Scientist: The target is ribonuclease P protein component 2: MKRKIRRERQRYILFKIIRDTSSSFSKNEFLNILWKTIWTYYGMKTANKIGLWLIDFNLEKNYGIIRCTHQTKEVMISALSLIRSIDKRRIIFSPIKTSGTIKKLKELIFKNKIKE

The starting design is this nanobody: QVQLQESGGGLVQAGGSLRLSCAASGRTFFFFSRGWYRQAPGKEREFVATIFFGGSTDYADSVKGRFTISRDNAKNTVYLQMNSLKPEDTAVYYCAATFNGGADELRGPEGWDYWGQGTQVTVSS

Predicted complex (target, then binder):
């Protein structure tokens, strides 16, 4: 079978990061616990269908944008919402908006609709 | 922080085999996607293979059936077994790692966060 060029509809999720201002963590720590949460609760077959892609990760403004497929949107929203800490640091990832385009989410950020 | 180091390259005759290794060192993050790319002189870096954490794989058509990617998650190491080597396989081989998924997009280099320094594979006729 020939390699497919992207056939699944993409969804982008803007999420807010809620944490103590003294708490910090890396992009890699976030992605590590996110993947672990996904396969713990949904298994590896589902994990392989997500097409996860971190588009933006900004600890100064406490937001991120992450990609998944349309079919796995609810899996991704649930996995983000299940995280309560990274290495005993209390951290909440709150999905704010989903969109079919990154542009719409960035417009929301630029209009200062996402507070620190 | 995270360093990827390839090994196992060298000179081999056409029809021969080589096994490349790529160890990740530094912080013990597990990466969802690990891959191999190669770059021949005067050409752009091209996709060779990807392996995902659960073991599913993706291969460039030019190597399918001849190359096998595998991973040892306990050692944080990936391997590329290259059989039936051809002179056209001559290149510097780079390993790569990312938390990004998406097999089609990972055929291009933009989604990969970490790259090794490369190891030379030379296949003589």
């Amino acid at each position: 079978m020939k390699r497919k060029i992207r056939r699944e509809r993409q969804r982008y999720i803007l999420f807010k990061i809620i944490r103590d201002t003294s708490s910090s963590f890396s992009k890699n720590e976030f992605l590590n616990i996110l993947w672990k949460t996904i396969w713990t609760y949904y298994g590896m077959k589902t994990a392989n269908k997500i097409g996860l892609w971190l588009i933006d990760f900004n600890l100064e403004k406490n937001y991120g944008i992450i990609r998944c497929t349309h079919q796995t949107k609810e899996v991704m929203i649930s996995a983000l919402s299940l995280i309560r800490s990274i290495d005993k640091r209390r951290i909440i990832f709150s999905p704010i908006k989903t969109s079919g385009t990154i542009k719409k989410l960035k417009e929301l950020i630029f209009k200062n609709k996402i507070k620190e | 922080q995270v360093q990827l180091q390839e090994s196992g390259g060298g000179l081999v005759q056409a029809g021969g085999s080589l096994r490349l290794s790529c160890a990740a060192s530094g912080r013990t993050f597990f990466f969802f996607s690990r891959g191999w790319y190669r770059q021949a002189p005067g050409k752009e870096r091209e996709f060779v293979a990807t392996i995902f954490f659960g073991g599913s794989t993706d291969y460039a058509d030019s190597v399918k059936g001849r190359f096998t990617i595998s991973r040892d998650n306990a050692k944080n190491t990936v391997y590329l077994q290259m059989n039936s080597l051809k002179p056209e396989d001559t290149a510097v081989y780079y390993c790569a790692a990312t938390f990004n998924g998406g097999a089609d997009e990972l055929r291009g280099p933009e989604g990969w966060d970490y790259w090794g320094q490369g190891t030379q594979v030379t296949v003589s006729s």

How does it sit on the target?

Colleague: The structures and outcomes here are all computed, not measured. Numbering is sequential along each chain, without an antibody scheme.

In CDR1, Arg27 pairs with target Glu29, while Phe29, Phe30 and Phe32 lie on a helical face including target Asn28, Trp35 and Trp39. CDR2's Phe53 meets target Trp39 and Met44. In CDR3, Phe99 rests on the same face, Asn100 and Gly101 hydrogen-bond to the target backbone, and Glu105 and Leu106 touch target Trp53. Binder Glu105 and Asp113 form salt bridges with target Arg67 and Lys27, respectively.

Scientist: Gly102 in CDR3 only grazes target Gly51, Trp53 and Arg67. How does G102D change predicted affinity?

Colleague: Predicted affinity rises, making this mutant the incumbent, the design that further substitutions build on. Asp102 packs against target Gly51 and Trp53 and forms a salt bridge with Arg67, so charge pairing probably helps. Binder Phe31 also settles onto target Trp35, Lys36 and Trp39, while binder Phe29 and Phe32 lose some packing.

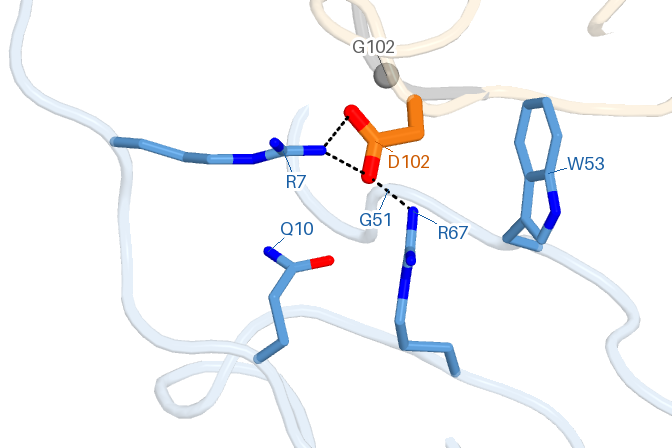
G102D, with the old residue gray, the new one orange, and target residues including Gly51, Trp53 and Arg67 blue. Each close-up shows one of several predicted models, with close polar atoms joined by dashes; the description keeps to bonds found in a majority of the models.

Scientist: Ser56 in CDR2 brushes target Asn48, and binder Phe99 contacts target Asn28, Leu31, Asn32 and Trp35. My budget only covers improvements. Does S56R with F99L qualify?

Colleague: It qualifies; predicted binding goes up, and this becomes the incumbent. Arg56 still only brushes target Asn48. Leu99 gives up packing against target Trp35 but keeps its backbone hydrogen bond there and its other contacts. Leucine may fit more comfortably, but neither substitution can be credited alone.

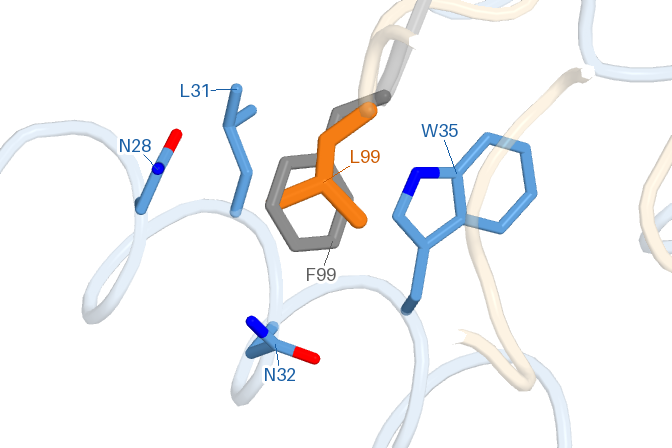
F99L beside target Asn28, Leu31, Asn32 and Trp35.

Scientist: Binder Asp102 now pairs with target Arg6 and Arg67 and touches Trp53. Evaluate D102I against the incumbent.

Colleague: It is predicted to underperform by a wide margin. Ile102 makes no lasting contact, probably because a hydrocarbon side chain offers those arginines no countercharge.

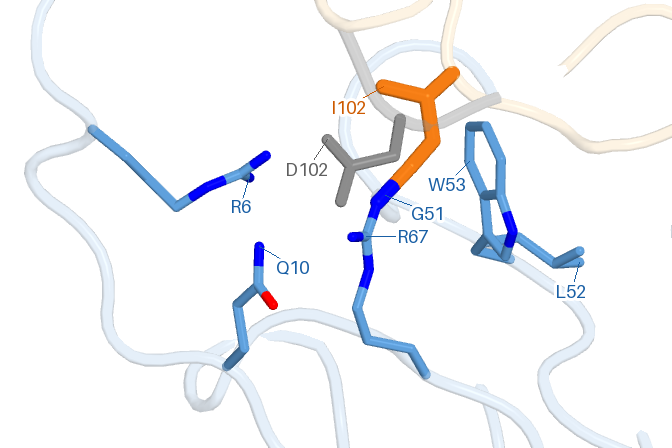
D102I with target Arg6, Trp53 and Arg67.

Scientist: Binder Phe30 lies against target Trp39, and binder Asp113 pairs with target Lys27. Would F30G with D113E be preferred?

Colleague: No, the incumbent is predicted to bind better. Glu113 preserves the salt bridge, but Gly30 loses the tryptophan contact. Lost aromatic packing seems the likelier cause, though the substitutions are not separated.

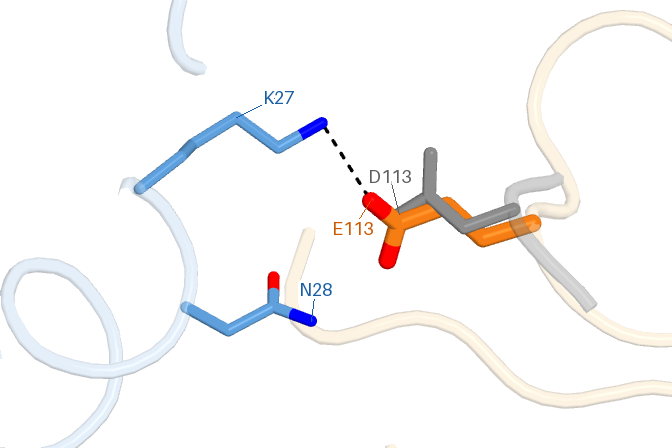
D113E near target Lys27 and Asn28.

Scientist: Tyr114 in CDR3 hydrogen-bonds to target Asn28. Is Y114I expected to enhance or reduce affinity?

Colleague: Neither is expected, so the incumbent stays. Ile114 has no stable contact, while binder Arg27 gains salt bridges with target Glu29 and Asp87. The hydrogen bond may be dispensable, or those gains may offset its loss.

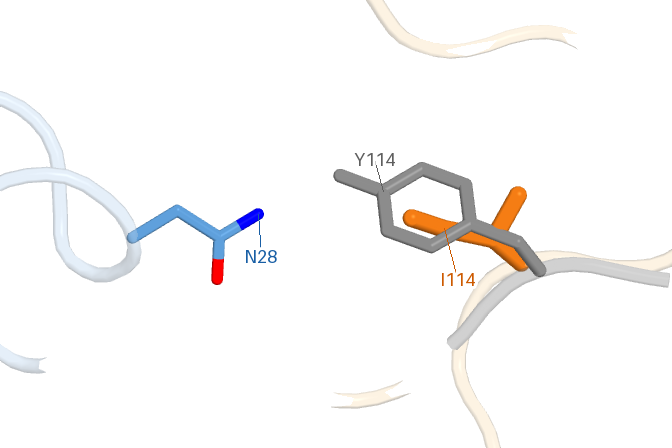
Y114I beside target Asn28.

Scientist: Binder Asn100 bonds to the backbone of target Leu54, binder Glu105 pairs with target Lys4, Arg6 and Arg67, and both touch target Trp53. If I drop N100D with E105D, would I miss a better binder?

Colleague: No, drop it; predicted binding declines sharply. The mutant cannot be placed reliably, so contacts cannot explain the result. Conceivably Asp105 reaches less far, or Asp100 suffers because its side chain cannot donate a hydrogen bond.

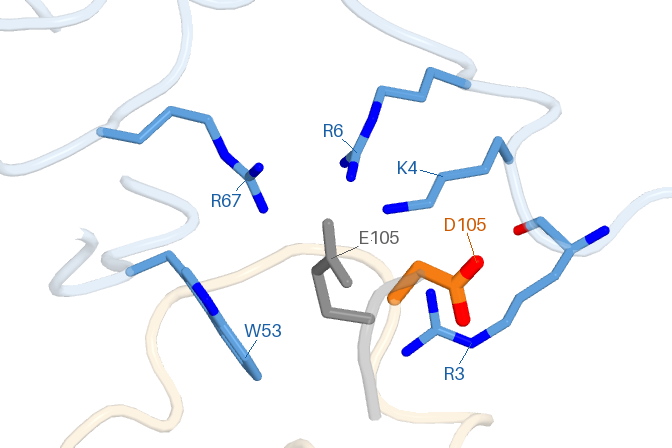
E105D overlaid on the earlier design's pose, with target Lys4, Arg6, Trp53 and Arg67.

Scientist: Binder Arg56 hardly reaches target Asn48. What happens to predicted affinity with R56T?

Colleague: Predicted affinity holds steady, and arginine stays. Thr56 hydrogen-bonds to target Asn48 while other contacts shift, suggesting that an added hydrogen bond need not bring a net gain.

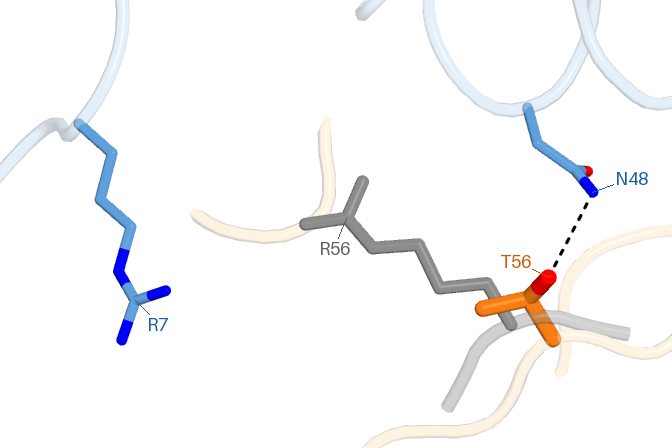
R56T with target Arg7 and Asn48.

Scientist: Binder Phe30 touches target Trp39, and binder Leu99 packs against target Asn28, Leu31 and Asn32. Does F30V with L99F earn a place in my budget?

Colleague: It doesn't; modelled binding goes down. Phe99 regains packing with target Trp35, but Val30 loses its contact, and binder Asp113 loses its salt bridge. Valine, like glycine, may be too short at position 30, though the reversal at 99 could contribute.

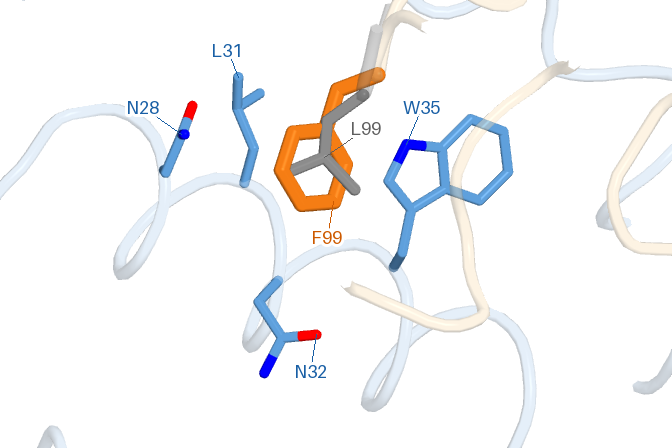
L99F among target Asn28, Leu31, Asn32 and Trp35.

Scientist: Binder Phe29 currently has no persistent contact, while binder Asn100 touches target Trp53 and bonds to the Leu54 backbone. Would F29Y with N100Q be preferred over the incumbent?

Colleague: Yes, it is predicted to bind better and becomes the incumbent. Tyr29 lies against target Asn28 and Asn32. Gln100 keeps the earlier contacts and adds packing with target Leu54. A more polar ring may suit the asparagines, and a longer amide may fill space while still donating its hydrogen bond. Either could be responsible.

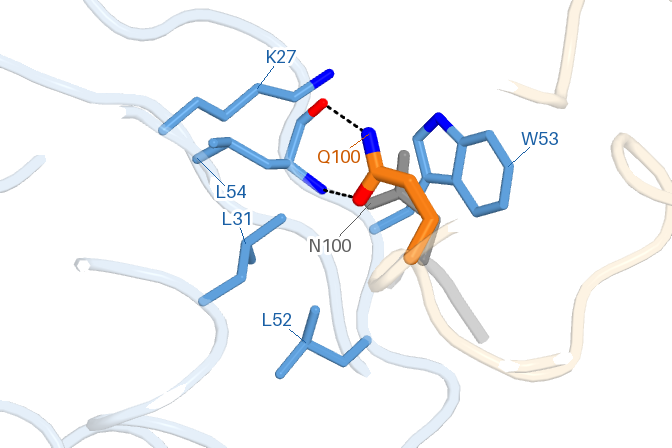
N100Q with target Leu52, Trp53 and Leu54.

Scientist: Phe31 in CDR1 sits against target Trp35, Lys36 and Trp39. Should F31M enhance affinity or reduce it?

Colleague: It is expected to reduce it. Met31 keeps the tryptophans but loses target Lys36, and binder Phe53 leaves target Trp39. A flat ring probably fits this patch better than a flexible chain.

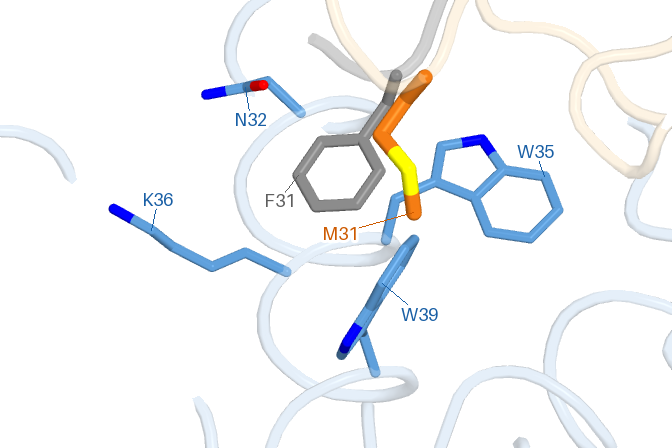
F31M beside target Trp35, Lys36 and Trp39.

Scientist: Binder Phe53 contacts target Trp35, Trp39 and Ala47, and binder Gly101 shares a backbone hydrogen bond with target Leu52. Would skipping F53M with G101A cost me a better binder?

Colleague: No, predicted binding is about the same, so the incumbent remains. Met53 retains the tryptophans but loses target Ala47, while Ala101 keeps the backbone bond and adds packing with target Trp35. Both may be tolerated, or their effects may cancel.

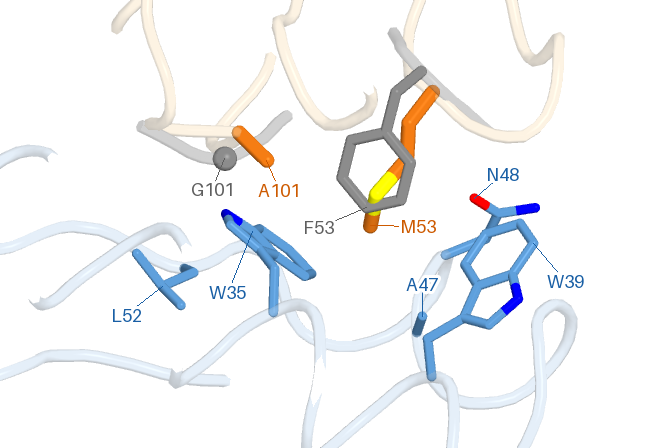
F53M and G101A with target Trp35, Trp39, Ala47 and Leu52.

Scientist: Binder Phe31 spans target Trp35, Lys36 and Trp39, and CDR3's Leu106 touches target Trp53. Describe the effect of F31T with L106M.

Colleague: Predicted affinity falls steeply. Met106 still touches target Trp53, but Thr31 retains only target Trp35, and binder Tyr29 and Phe53 lose some packing. Given F31M, the missing ring is the likelier cause, although L106M may share the blame.

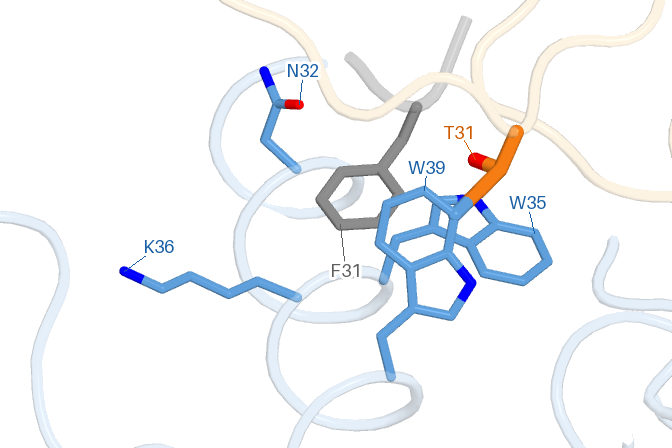
F31T near target Trp35, Lys36 and Trp39.

Scientist: Binder Tyr29 rests on target Asn28 and Asn32, and binder Asp102 pairs with target Arg6. Does Y29F with D102P qualify as an improvement?

Colleague: It doesn't; computed binding drops greatly. Phe29 keeps the asparagines and adds target Glu29. Pro102 touches target Trp53 but forms no salt bridge. As with D102I, losing the charge probably matters, and proline may also constrain the loop.

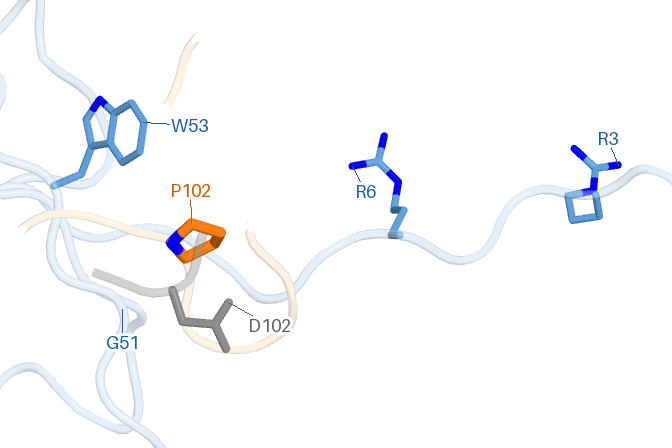
D102P with target Arg3, Arg6, Gly51 and Trp53.

Scientist: Asp58 in CDR2 has no regular target partner, and binder Tyr114 bonds to target Asn28. How does D58S with Y114R compare with the incumbent?

Colleague: It probably underperforms, according to the prediction. Neither new residue holds a contact, and binder Gln100 loses packing with target Leu54. Y114I gives up the same hydrogen bond without a net cost, so the added positive charge or an indirect effect of D58S may matter more.

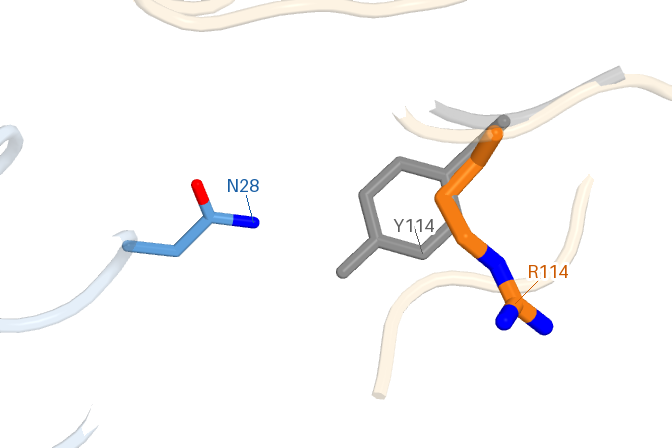
Y114R beside target Asn28.

Scientist: Binder Phe31 covers target Trp35, Lys36 and Trp39, while binder Asp58 lacks a stable contact. Would F31W with D58Q be the better choice?

Colleague: No, the incumbent is expected to bind better. Trp31 keeps those contacts and adds packing and a hydrogen bond with target Asn32, while Gln58 remains unengaged. The contacts don't explain the decline. The larger ring may fit awkwardly, or binder Asp58 may matter indirectly.

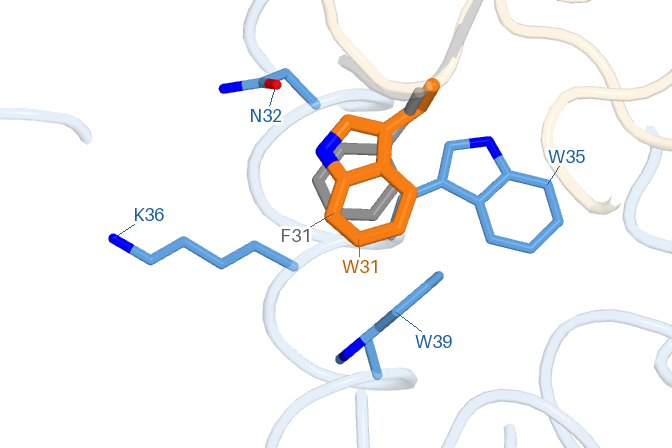
F31W with target Asn32, Trp35, Lys36 and Trp39.

Scientist: Binder Phe53 meets target Trp35, Trp39 and Ala47, and binder Asp102 bridges to target Arg6. Is F53V with D102Q expected to be enhancing or reducing?

Colleague: It is expected to be strongly reducing. Val53 keeps only target Trp39. Gln102 hydrogen-bonds to target Gln10 and touches Gly51, but the salt bridge is gone. A neutral amide seems a poor substitute for the acid, though reduced packing at 53 may also count.

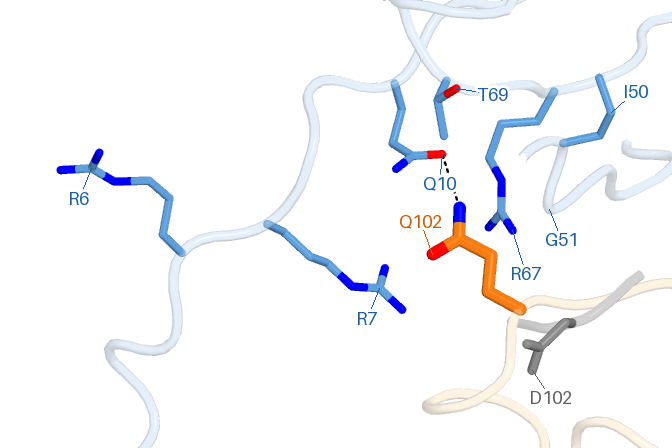
D102Q among target Arg6, Gln10, Gly51 and Arg67.

Scientist: Binder Tyr29 contacts target Asn28 and Asn32, and binder Arg56 now rests against target Asn48. I'm tempted to drop Y29F with R56G. Would I miss anything?

Colleague: No, drop it; predicted binding declines. Phe29 keeps the asparagines, but Gly56 loses its contact and binder Phe53 leaves target Trp39. Glycine may loosen CDR2, or the tyrosine hydroxyl may matter.

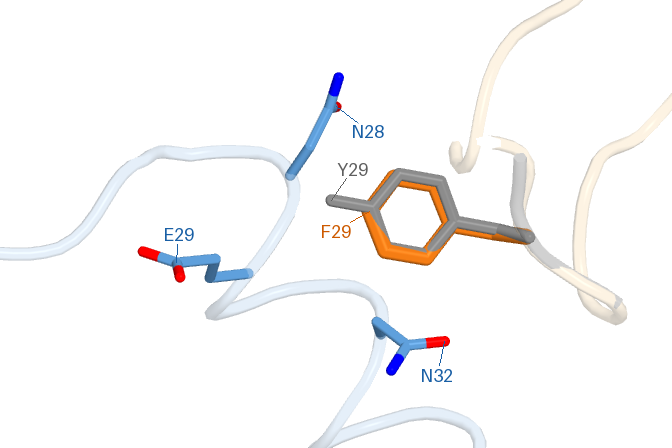
Y29F beside target Asn28, Glu29 and Asn32.

Scientist: Which design is best overall?

Colleague: The one carrying F29Y, S56R, F99L, N100Q and G102D: QVQLQESGGGLVQAGGSLRLSCAASGRTYFFFSRGWYRQAPGKEREFVATIFFGGRTDYADSVKGRFTISRDNAKNTVYLQMNSLKPEDTAVYYCAATLQGDADELRGPEGWDYWGQGTQVTVSS

It is predicted to bind far better than the starting design, and its interface is modelled with confidence.

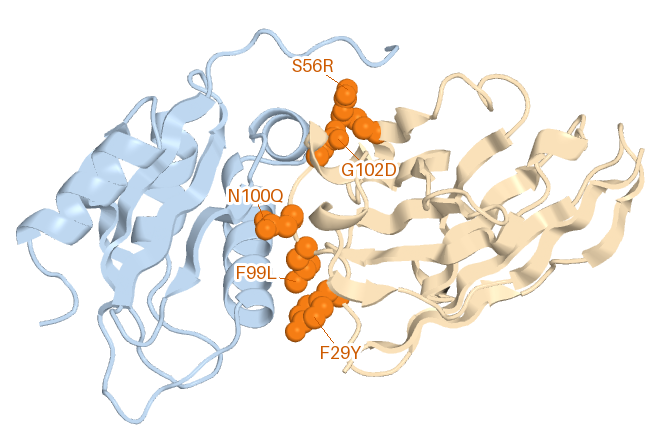
The final complex, with the target pale blue, the binder pale orange, and side chains that differ from the start as orange spheres.

Scientist: What does this target want from a binder?

Colleague: The predictions favor acidic CDR3 residues facing the target's basic patch, with Asp102 and Asp104 at target Arg6 and Glu105 at target Arg67. Asp102 has the clearest support. They also favor phenylalanine at binder position 31 against target Trp35, Lys36 and Trp39, with binder Phe30, Phe52 and Phe53 packing nearby.

Binder Tyr29, Leu99 and Gln100 are favored too, though only through paired substitutions. Gln100's amide and Gly101's backbone hydrogen-bond to the target backbone beside Trp53. The binder appears to tolerate threonine at 56, isoleucine at 114, and methionine at 53 together with alanine at 101.

The predictions argue against removing the charge at 102 or replacing Phe31 and, less directly, against shrinking Phe30, replacing Asp58, or putting aspartate at both 100 and 105. Matching charge and shape appears to count for more than simply adding contacts.